Fitting a nanobody to an acidic and hydrophobic surface

This site mixes two kinds of chemistry: carboxylates that need polar partners when they lose water, and aromatic and aliphatic side chains that favor burial. A binder has to satisfy both within a small area. The target is the plasmid pRiA4b ORF-3-like protein from Acholeplasma hippikon, possibly just one domain of it. All structures and binding outcomes here are computed, not measured.

Target: MNFRLKIEMNNVEEIYPKGLYFVAILPVNITFLQLHKVIMACTNYQDYHQWDFNFNNEFEVKEINKFDLEMRENPFRPGTKFPDLLEAKDTVIKDFFTIMDRFIWISNISGTIQLY

Starting nanobody: QVQLQESGGGLVQPGGSLRLSCAASGSISHYLRMGWYRQAPGKQREQVATIYTAGRTTYADSVKGRFTISRDNAKNTVYLQMNSLKPEDTAVYYCNAKRIDESRKFEESWGQGTQVTVSS

The two are predicted to dock like this:
């Protein structure tokens, strides 16, 4: 079973004056790490910046590092509410693309992913 | 909306063990996060153990090494195995689950709670 996803990039008009989007047909059982690699391949951006997928600040899916865990234990601002943190290599996309979602990808470049 | 029902609470001596069960009225395979919280009298509710859809678990520092969370998708049940119980583990234990529902909204469900009392 496959998703048909529209992946639309924000703030790219300097390089792509008409905008940049692509439509991908992807198995529902791929991981978010694999989805990230597809986006990198389609956009030809360098894969050296931090990235995540954020779902209404309820879930954050990324390559989890020590800082993510430390910040949740000892937040810079006490009382900060954090989304639930999921590991990108272990989380399949199947359950997430029933809603429109926003991701932050590559140093403040962002986009949206939706069923198309 | 899914209903969560806890069971397995009771009175136990220090050093004893209990296994809590949380039965769901529907499939738990779509829950992105399930877990246990507890609340002692006069205290705020606190996280005890959490299991994520891919099996990653997290625990409160006070229970690490003594408690184990697990899930059985075929039985739609989440378990909390509690070993080496201490009087400070006395609380009402609540089951919790979080998913994306059919209306494309995030849903968080709570059980009614089960009492655990650790006492001589």
């Amino acid at each position: 079973m496959n998703f048909r996803l529209k992946i639309e990039m924000n703030n790219v008009e300097e390089i792509y004056p008409k905008g940049l989007y692509f439509v991908a047909i992807l198995p529902v059982n791929i991981t978010f790490l694999q989805l990230h690699k597809v986006i990198m391949a389609c956009t030809n951006y360098q894969d050296y910046h931090q990235w995540d997928f954020n779902f209404n600040n309820e879930f954050e899916v990324k390559e989890i590092n020590k800082f993510d865990l430390e910040m949740r234990e000892n937040p810079f601002r006490p009382g900060t509410k954090f989304p639930d943190l999921l590991e990108a290599k272990d989380t399949v996309i199947k359950d997430f693309f029933t809603i429109m979602d926003r991701f932050i990808w590559i140093s403040n470049i962002s986009g949206t992913i939706q069923l198309y | 909306q899914v209903q969560l029902q806890e069971s397995g609470g009771g009175l136990v001596q220090p050093g004893g063990s209990l296994r809590l069960s949380c039965a769901a009225s529907g499939s738990i395979s779509h829950y992105l996060r399930m877990g246990w919280y507890r609340q002692a009298p006069g205290k705020q509710r606190e996280q005890v153990a959490t299991i994520y859809t891919a099996g990653r678990t997290t625990y409160a520092d006070s229970v690490k090494g003594r408690f184990t969370i697990s899930r059985d998708n075929a039985k739609n049940t989440v378990y909390l195995q509690m070993n080496s119980l201490k009087p400070e583990d006395t609380a009402v234990y609540y089951c919790n689950a979080k998913r994306i529902d059919e209306s494309r909204k995030f849903e968080e469900s709570w059980g009614q709670g089960t009492q655990v009392t650790v006492s001589s």

Numbering is sequential along each chain, with no antibody scheme. Target residues are always marked as such, and all others belong to the nanobody. Each candidate is built on, and compared with, the working design, the best so far.

The first candidate is A54N+R104G. A54 in CDR2 rests against target D90, and R104 in CDR3 against target I99. The result is a predicted gain, and this becomes the working design. N54 hydrogen-bonds to target T91, while G104 only grazes target M100. Y52 and T53 also reach target F59 and D95, respectively, though R33 and K98 give up some contact. The new hydrogen bond may help, but the substitutions cannot be credited separately.

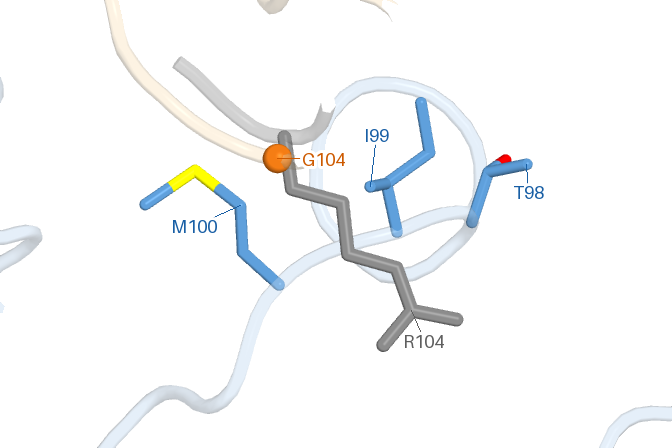
R104G near target T98, I99 and M100, with the old side chain gray, the new one orange and target residues blue. The close-ups each come from a single predicted structure, whose polar contacts are dashed; the description keeps to bonds found in a majority of the models.

N54Y+G104R replaces the asparagine bonded to target T91 and the glycine skimming target M100. A predicted loss follows, and the candidate is set aside. The complex cannot be modelled reliably. Since the starting design accommodates R104, the bulky tyrosine is the likelier obstacle.

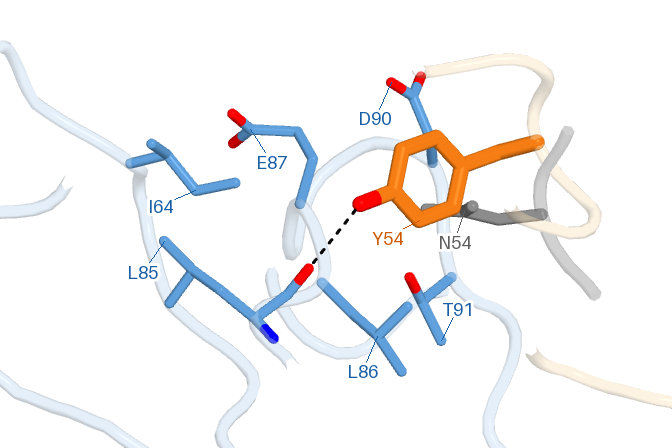
N54Y among target L86, E87, D90 and T91.

Next is R56Q+I100L+E102T. R56 hydrogen-bonds to the backbone of target L85, I100 lies against target F96, I99 and M100, and E102 brushes target I99. The predicted gain is large, and all three are carried forward. Q56 bonds to the backbone of both target L85 and E87 and leans on target L86. L100 keeps only target F96, and T102 stays peripheral. An amide can both donate and accept hydrogen bonds, which plausibly suits an exposed strand, and dropping E102 may ease repulsion from the acidic surface.

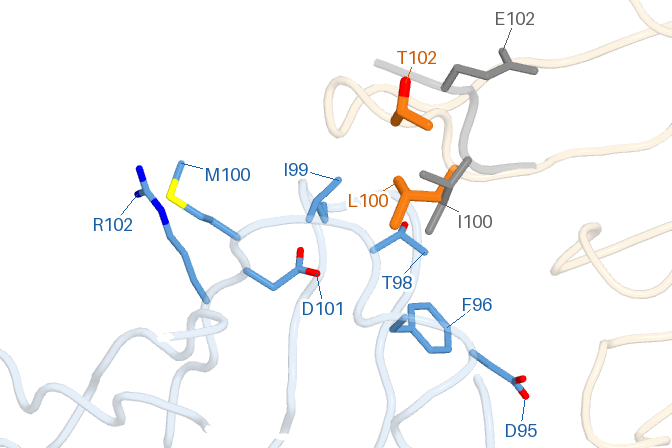
I100L and E102T beside target F96, I99, M100 and D101.

In I28T+T53I+F106P, I28 has no lasting contact, T53 hydrogen-bonds to target D95, and F106 spreads over target F55, N56, E58 and F59. This gives a predicted gain and a new working design. T28 stays off the target, I53 meets target D95 without the bond, and P106 touches only target E58. The pose shifts: L32 trades target D95 for I99, and K98 and L100 settle against target E58, while Y52 leaves target F59 and Q56 leaves target L86. The gain may come from this reseating, since the substituted residues themselves lose contacts.

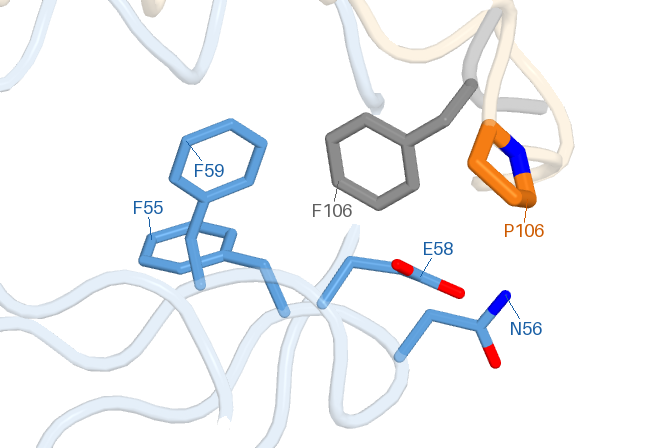
F106P next to target F55, N56, E58 and F59.

I53F+G104A enlarges I53, which sits against target D95, and G104, whose backbone now hydrogen-bonds to target N56. It brings a large predicted loss and is dropped. F53 reaches target L86, T91, D95 and F96, and A104 keeps the bond while touching target N56 and M100. However, N54 loses its packing against target T91, and framework D61 comes near the like charge of target E73. The added bulk may push the nanobody into a poorer position.

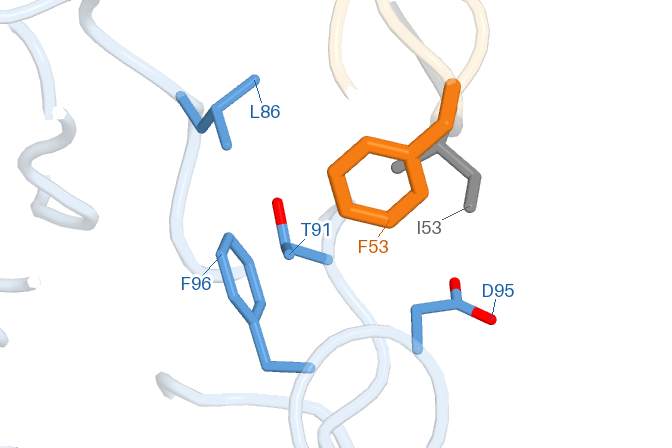
I53F among target L86, T91, D95 and F96.

Q56I+D101V+P106K alters Q56, bonded to the target L85 and E87 backbone, D101, at the fringe of target I99 and M100, and P106, against target E58. The predicted loss is large. No dependable binding geometry emerges. An isoleucine side chain cannot make the glutamine's hydrogen bonds, which is one possible cause.

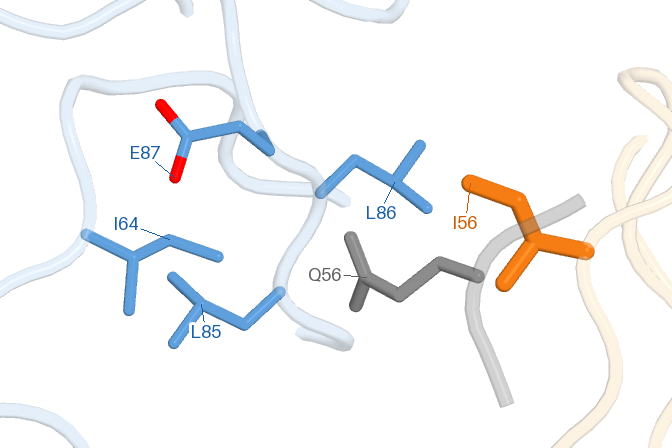
Q56I beside target I64, L85, L86 and E87.

R33M+Y52F+L100I changes R33 in CDR1, salt-bridged to target D84, and Y52, which hydrogen-bonds to that aspartate and covers target L86. L100 now lies on target E58, F59 and M100. Here too the predicted loss is large. M33 hardly reaches target D84, F52 keeps the packing without the bond, and I100 exchanges target E58 for I99. Covering a carboxylate while removing polar partners is probably costly.

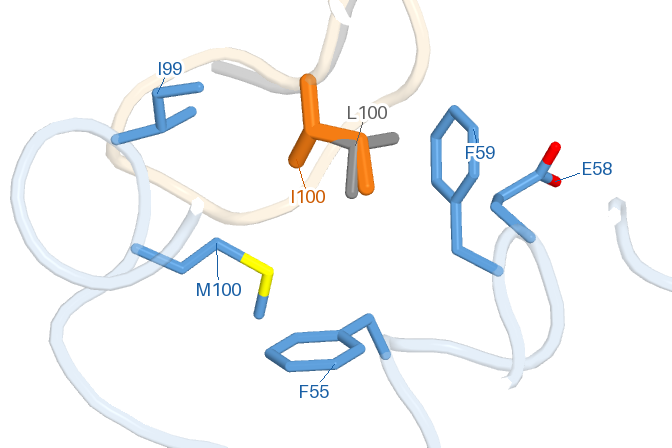
L100I near target E58, F59, I99 and M100.

With L32H+L100W+P106R, the outgoing residues are L32, against target F59, F96 and I99, L100, against target E58, F59 and M100, and P106, against target E58. The candidate shows a large predicted loss. H32 leaves target I99 but bonds to the target D95 backbone, W100 spans target F55, N56, E58 and F59, and R106 forms a salt bridge with target E58. These contacts look favorable and do not explain the result, though a polar histidine may suit the hydrophobic patch less well than leucine.

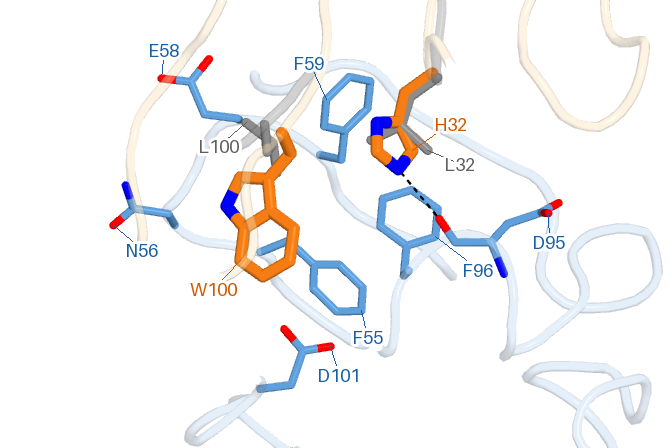
L100W and L32H near target F55, E58, F59, D95 and F96.

Q56Y+D101T+T102P replaces the backbone-binding Q56 and two CDR3 residues that skim target I99 and M100. A predicted loss results. Y56 finds no stable contact, while T101 and P102 remain marginal. Losing the bonds to target L85 and E87 is the simplest reading.

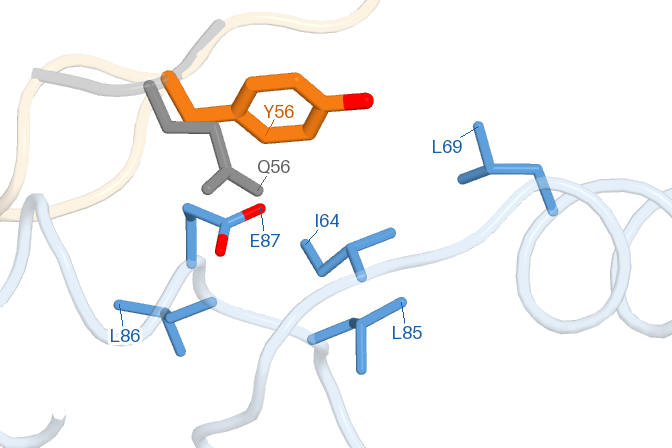
Q56Y near target I64, L85, L86 and E87.

Y52V+I53Y+G104H changes the residues that meet target D84 and L86, target D95, and target N56, respectively. The outcome is a large predicted loss. The nanobody has no well-defined placement, so any reason is tentative: valine cannot hydrogen-bond to target D84, and the other two positions gain bulk.

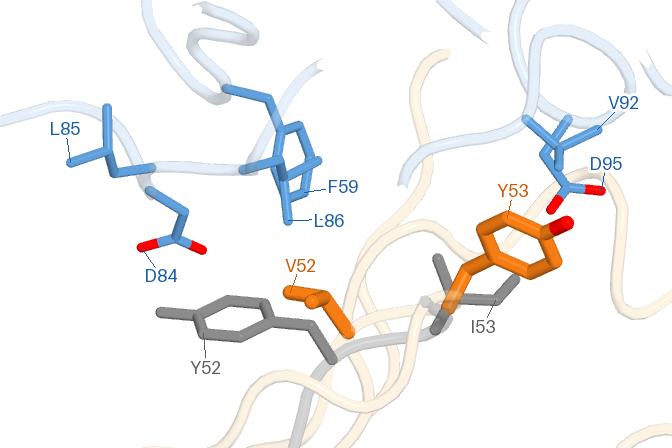
Y52V and I53Y near target D84, L86 and D95.

N54D+G104S edits N54, which touches target D90 and bonds to target T91, along with G104, bonded to target N56. Small as the changes are, the predicted loss is large. The modelled placement is again uncertain. Aspartate would put negative charge near target D90 and remove a hydrogen-bond donor, though serine may also disturb CDR3.

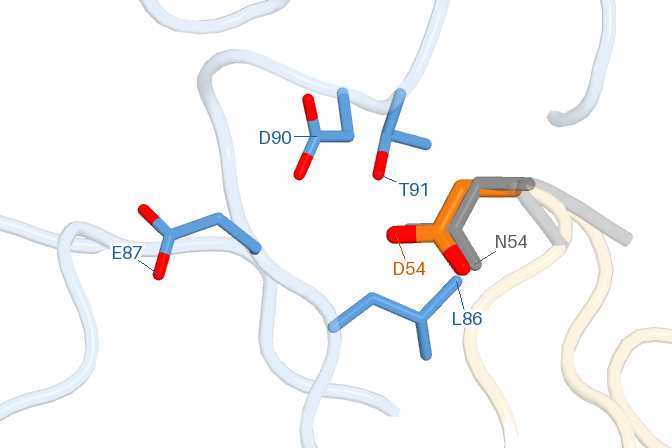
N54D laid onto the earlier design's pose, with target L86, E87, D90 and T91.

In R33Q+K98R+K105S, R33 pairs with target D84, K98 forms salt bridges with target E58 and D84 while lying on target F59, and K105 grazes target N56. This is a predicted loss. R98 preserves the salt bridges and S105 stays peripheral, but Q33 only brushes target F59 and D84. The missing salt bridge at 33 and the lower positive charge are plausible causes.

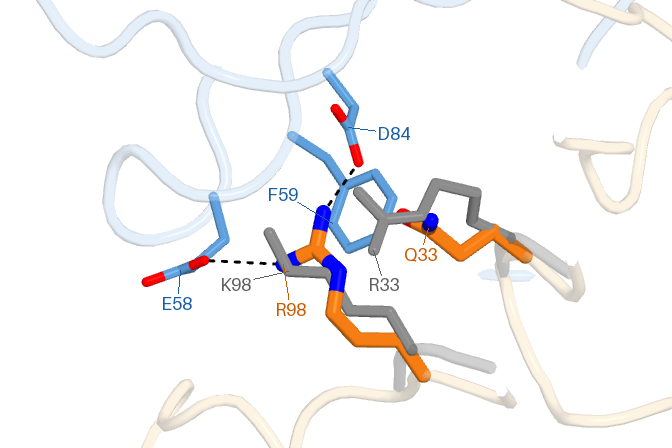
K98R and R33Q near target E58, F59 and D84.

N54S+G104R+P106T replaces the contacts with target D90 and T91, target N56, and target E58, respectively. A large predicted loss follows. S54 no longer reaches target T91. R104 keeps the backbone bond and adds a salt bridge to target D101, and T106 still meets target E58. L32 slips off target I99, and K98 and L100 lose packing against target E58, suggesting that the peripheral salt bridge does not repay a looser center.

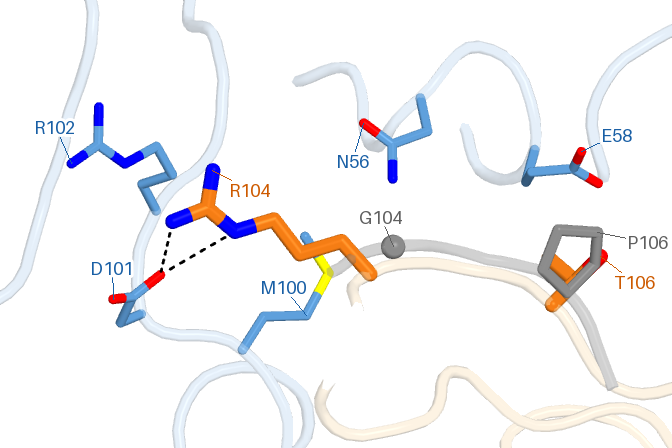
G104R and P106T near target N56, E58, M100, D101 and R102.

L32F+K98N+S103M changes L32 on the hydrophobic patch, K98 between target E58 and D84, and S103, which brushes target N56. The predicted loss is large. F32 retains only target F59, and neither N98 nor M103 holds a contact. New contacts elsewhere, such as I53 with target F96, apparently cannot replace the lysine's salt bridges and the leucine's fit.

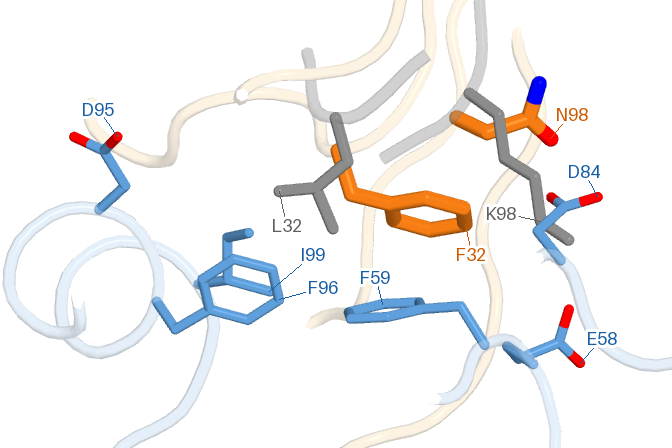
L32F and K98N near target E58, F59, D84, F96 and I99.

R33K+Y52R+P106K alters R33 and Y52, both partners of target D84, and P106 beside target E58. The candidate comes out as a predicted loss. K33 and R52 each form a salt bridge with target D84, R52 also bonds to the target L85 backbone, and K106 touches target E58 without pairing. The contacts offer no clear explanation, though crowding positive charges around one aspartate could be unfavorable.

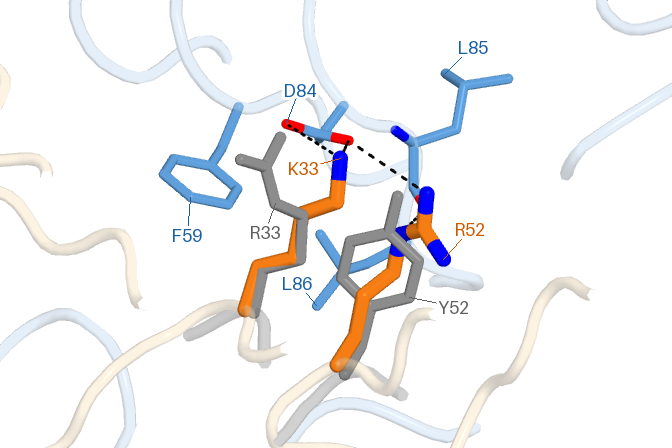
Y52R and R33K near target F59, D84, L85 and L86.

In N54D+T102P+P106F, N54 bonds to target T91, T102 skims target I99, M100 and D101, and P106 meets target E58. The result is a large predicted loss. D54 bonds to the target E87 backbone instead and sits against target L86 and D90. P102 stays marginal, and F106 covers target F55, E58, F59 and F96. Meanwhile Q56 loses its bond to target E87, and L32 leaves target I99. Charge repulsion at 54 would fit both aspartate candidates, though neither isolates it.

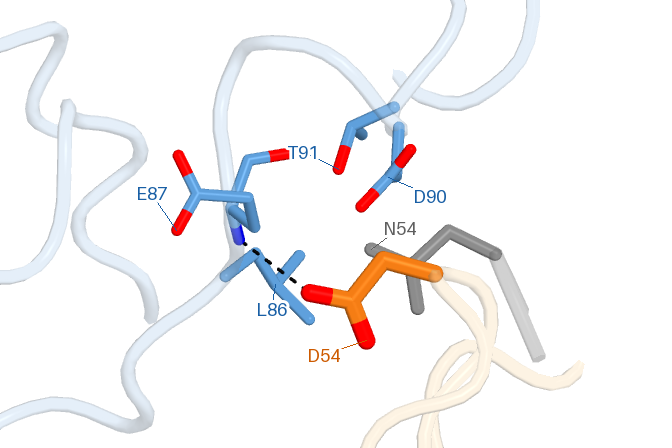
N54D among target L86, E87, D90 and T91.

Y31I+Q56R+D101T changes Y31, which has no lasting contact, Q56 on the target L85 and E87 backbone, and the peripheral D101. It gives a large predicted loss. I31 and T101 contribute little direct contact, and R56 bonds only to target L85. The missing bond to target E87 fits a preference for glutamine, although Y31 or D101 could also support their loops.

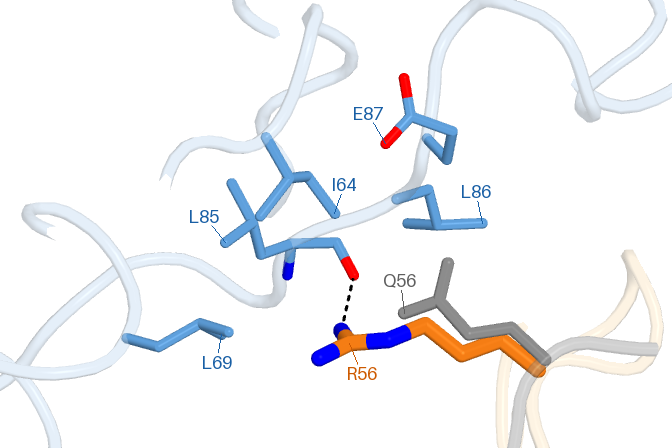
Q56R beside target I64, L85, L86 and E87.

The best design overall is the fourth candidate, carrying I28T+T53I+A54N+R56Q+I100L+E102T+R104G+F106P. It shows a large predicted gain over the start, and its interface is modelled with confidence.

Final nanobody: QVQLQESGGGLVQPGGSLRLSCAASGSTSHYLRMGWYRQAPGKQREQVATIYINGQTTYADSVKGRFTISRDNAKNTVYLQMNSLKPEDTAVYYCNAKRLDTSGKPEESWGQGTQVTVSS

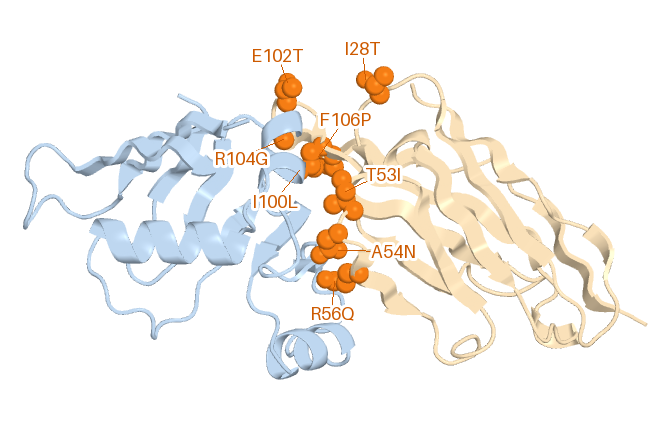
The whole final complex, with the target pale blue, the binder pale orange and side chains that differ from the start as orange spheres.

Every candidate combines substitutions, so preferences at single positions remain inferences. The predictions favor an interface centered on target D84 and E58, with positive side chains at R33 and K98 and the Y52 hydroxyl bonding to target D84. They favor neutral amides in CDR2, N54 for target T91 and Q56 for the target L85 and E87 backbone. Medium aliphatic side chains suit the rest, with L32 on target F59, F96 and I99, L100 on target F59 and M100, and I53 beside target D95. Compact G104 and P106 fit next to target N56 and E58.

The predictions disfavor stripping polar partners from target D84, placing an acid at 54, replacing the amide at 56, and putting aromatic bulk at 32, 53, 54 or 100. Extra salt bridges and broader packing bring no predicted benefit in these candidates, and often come with the loss of contacts that hold the center together.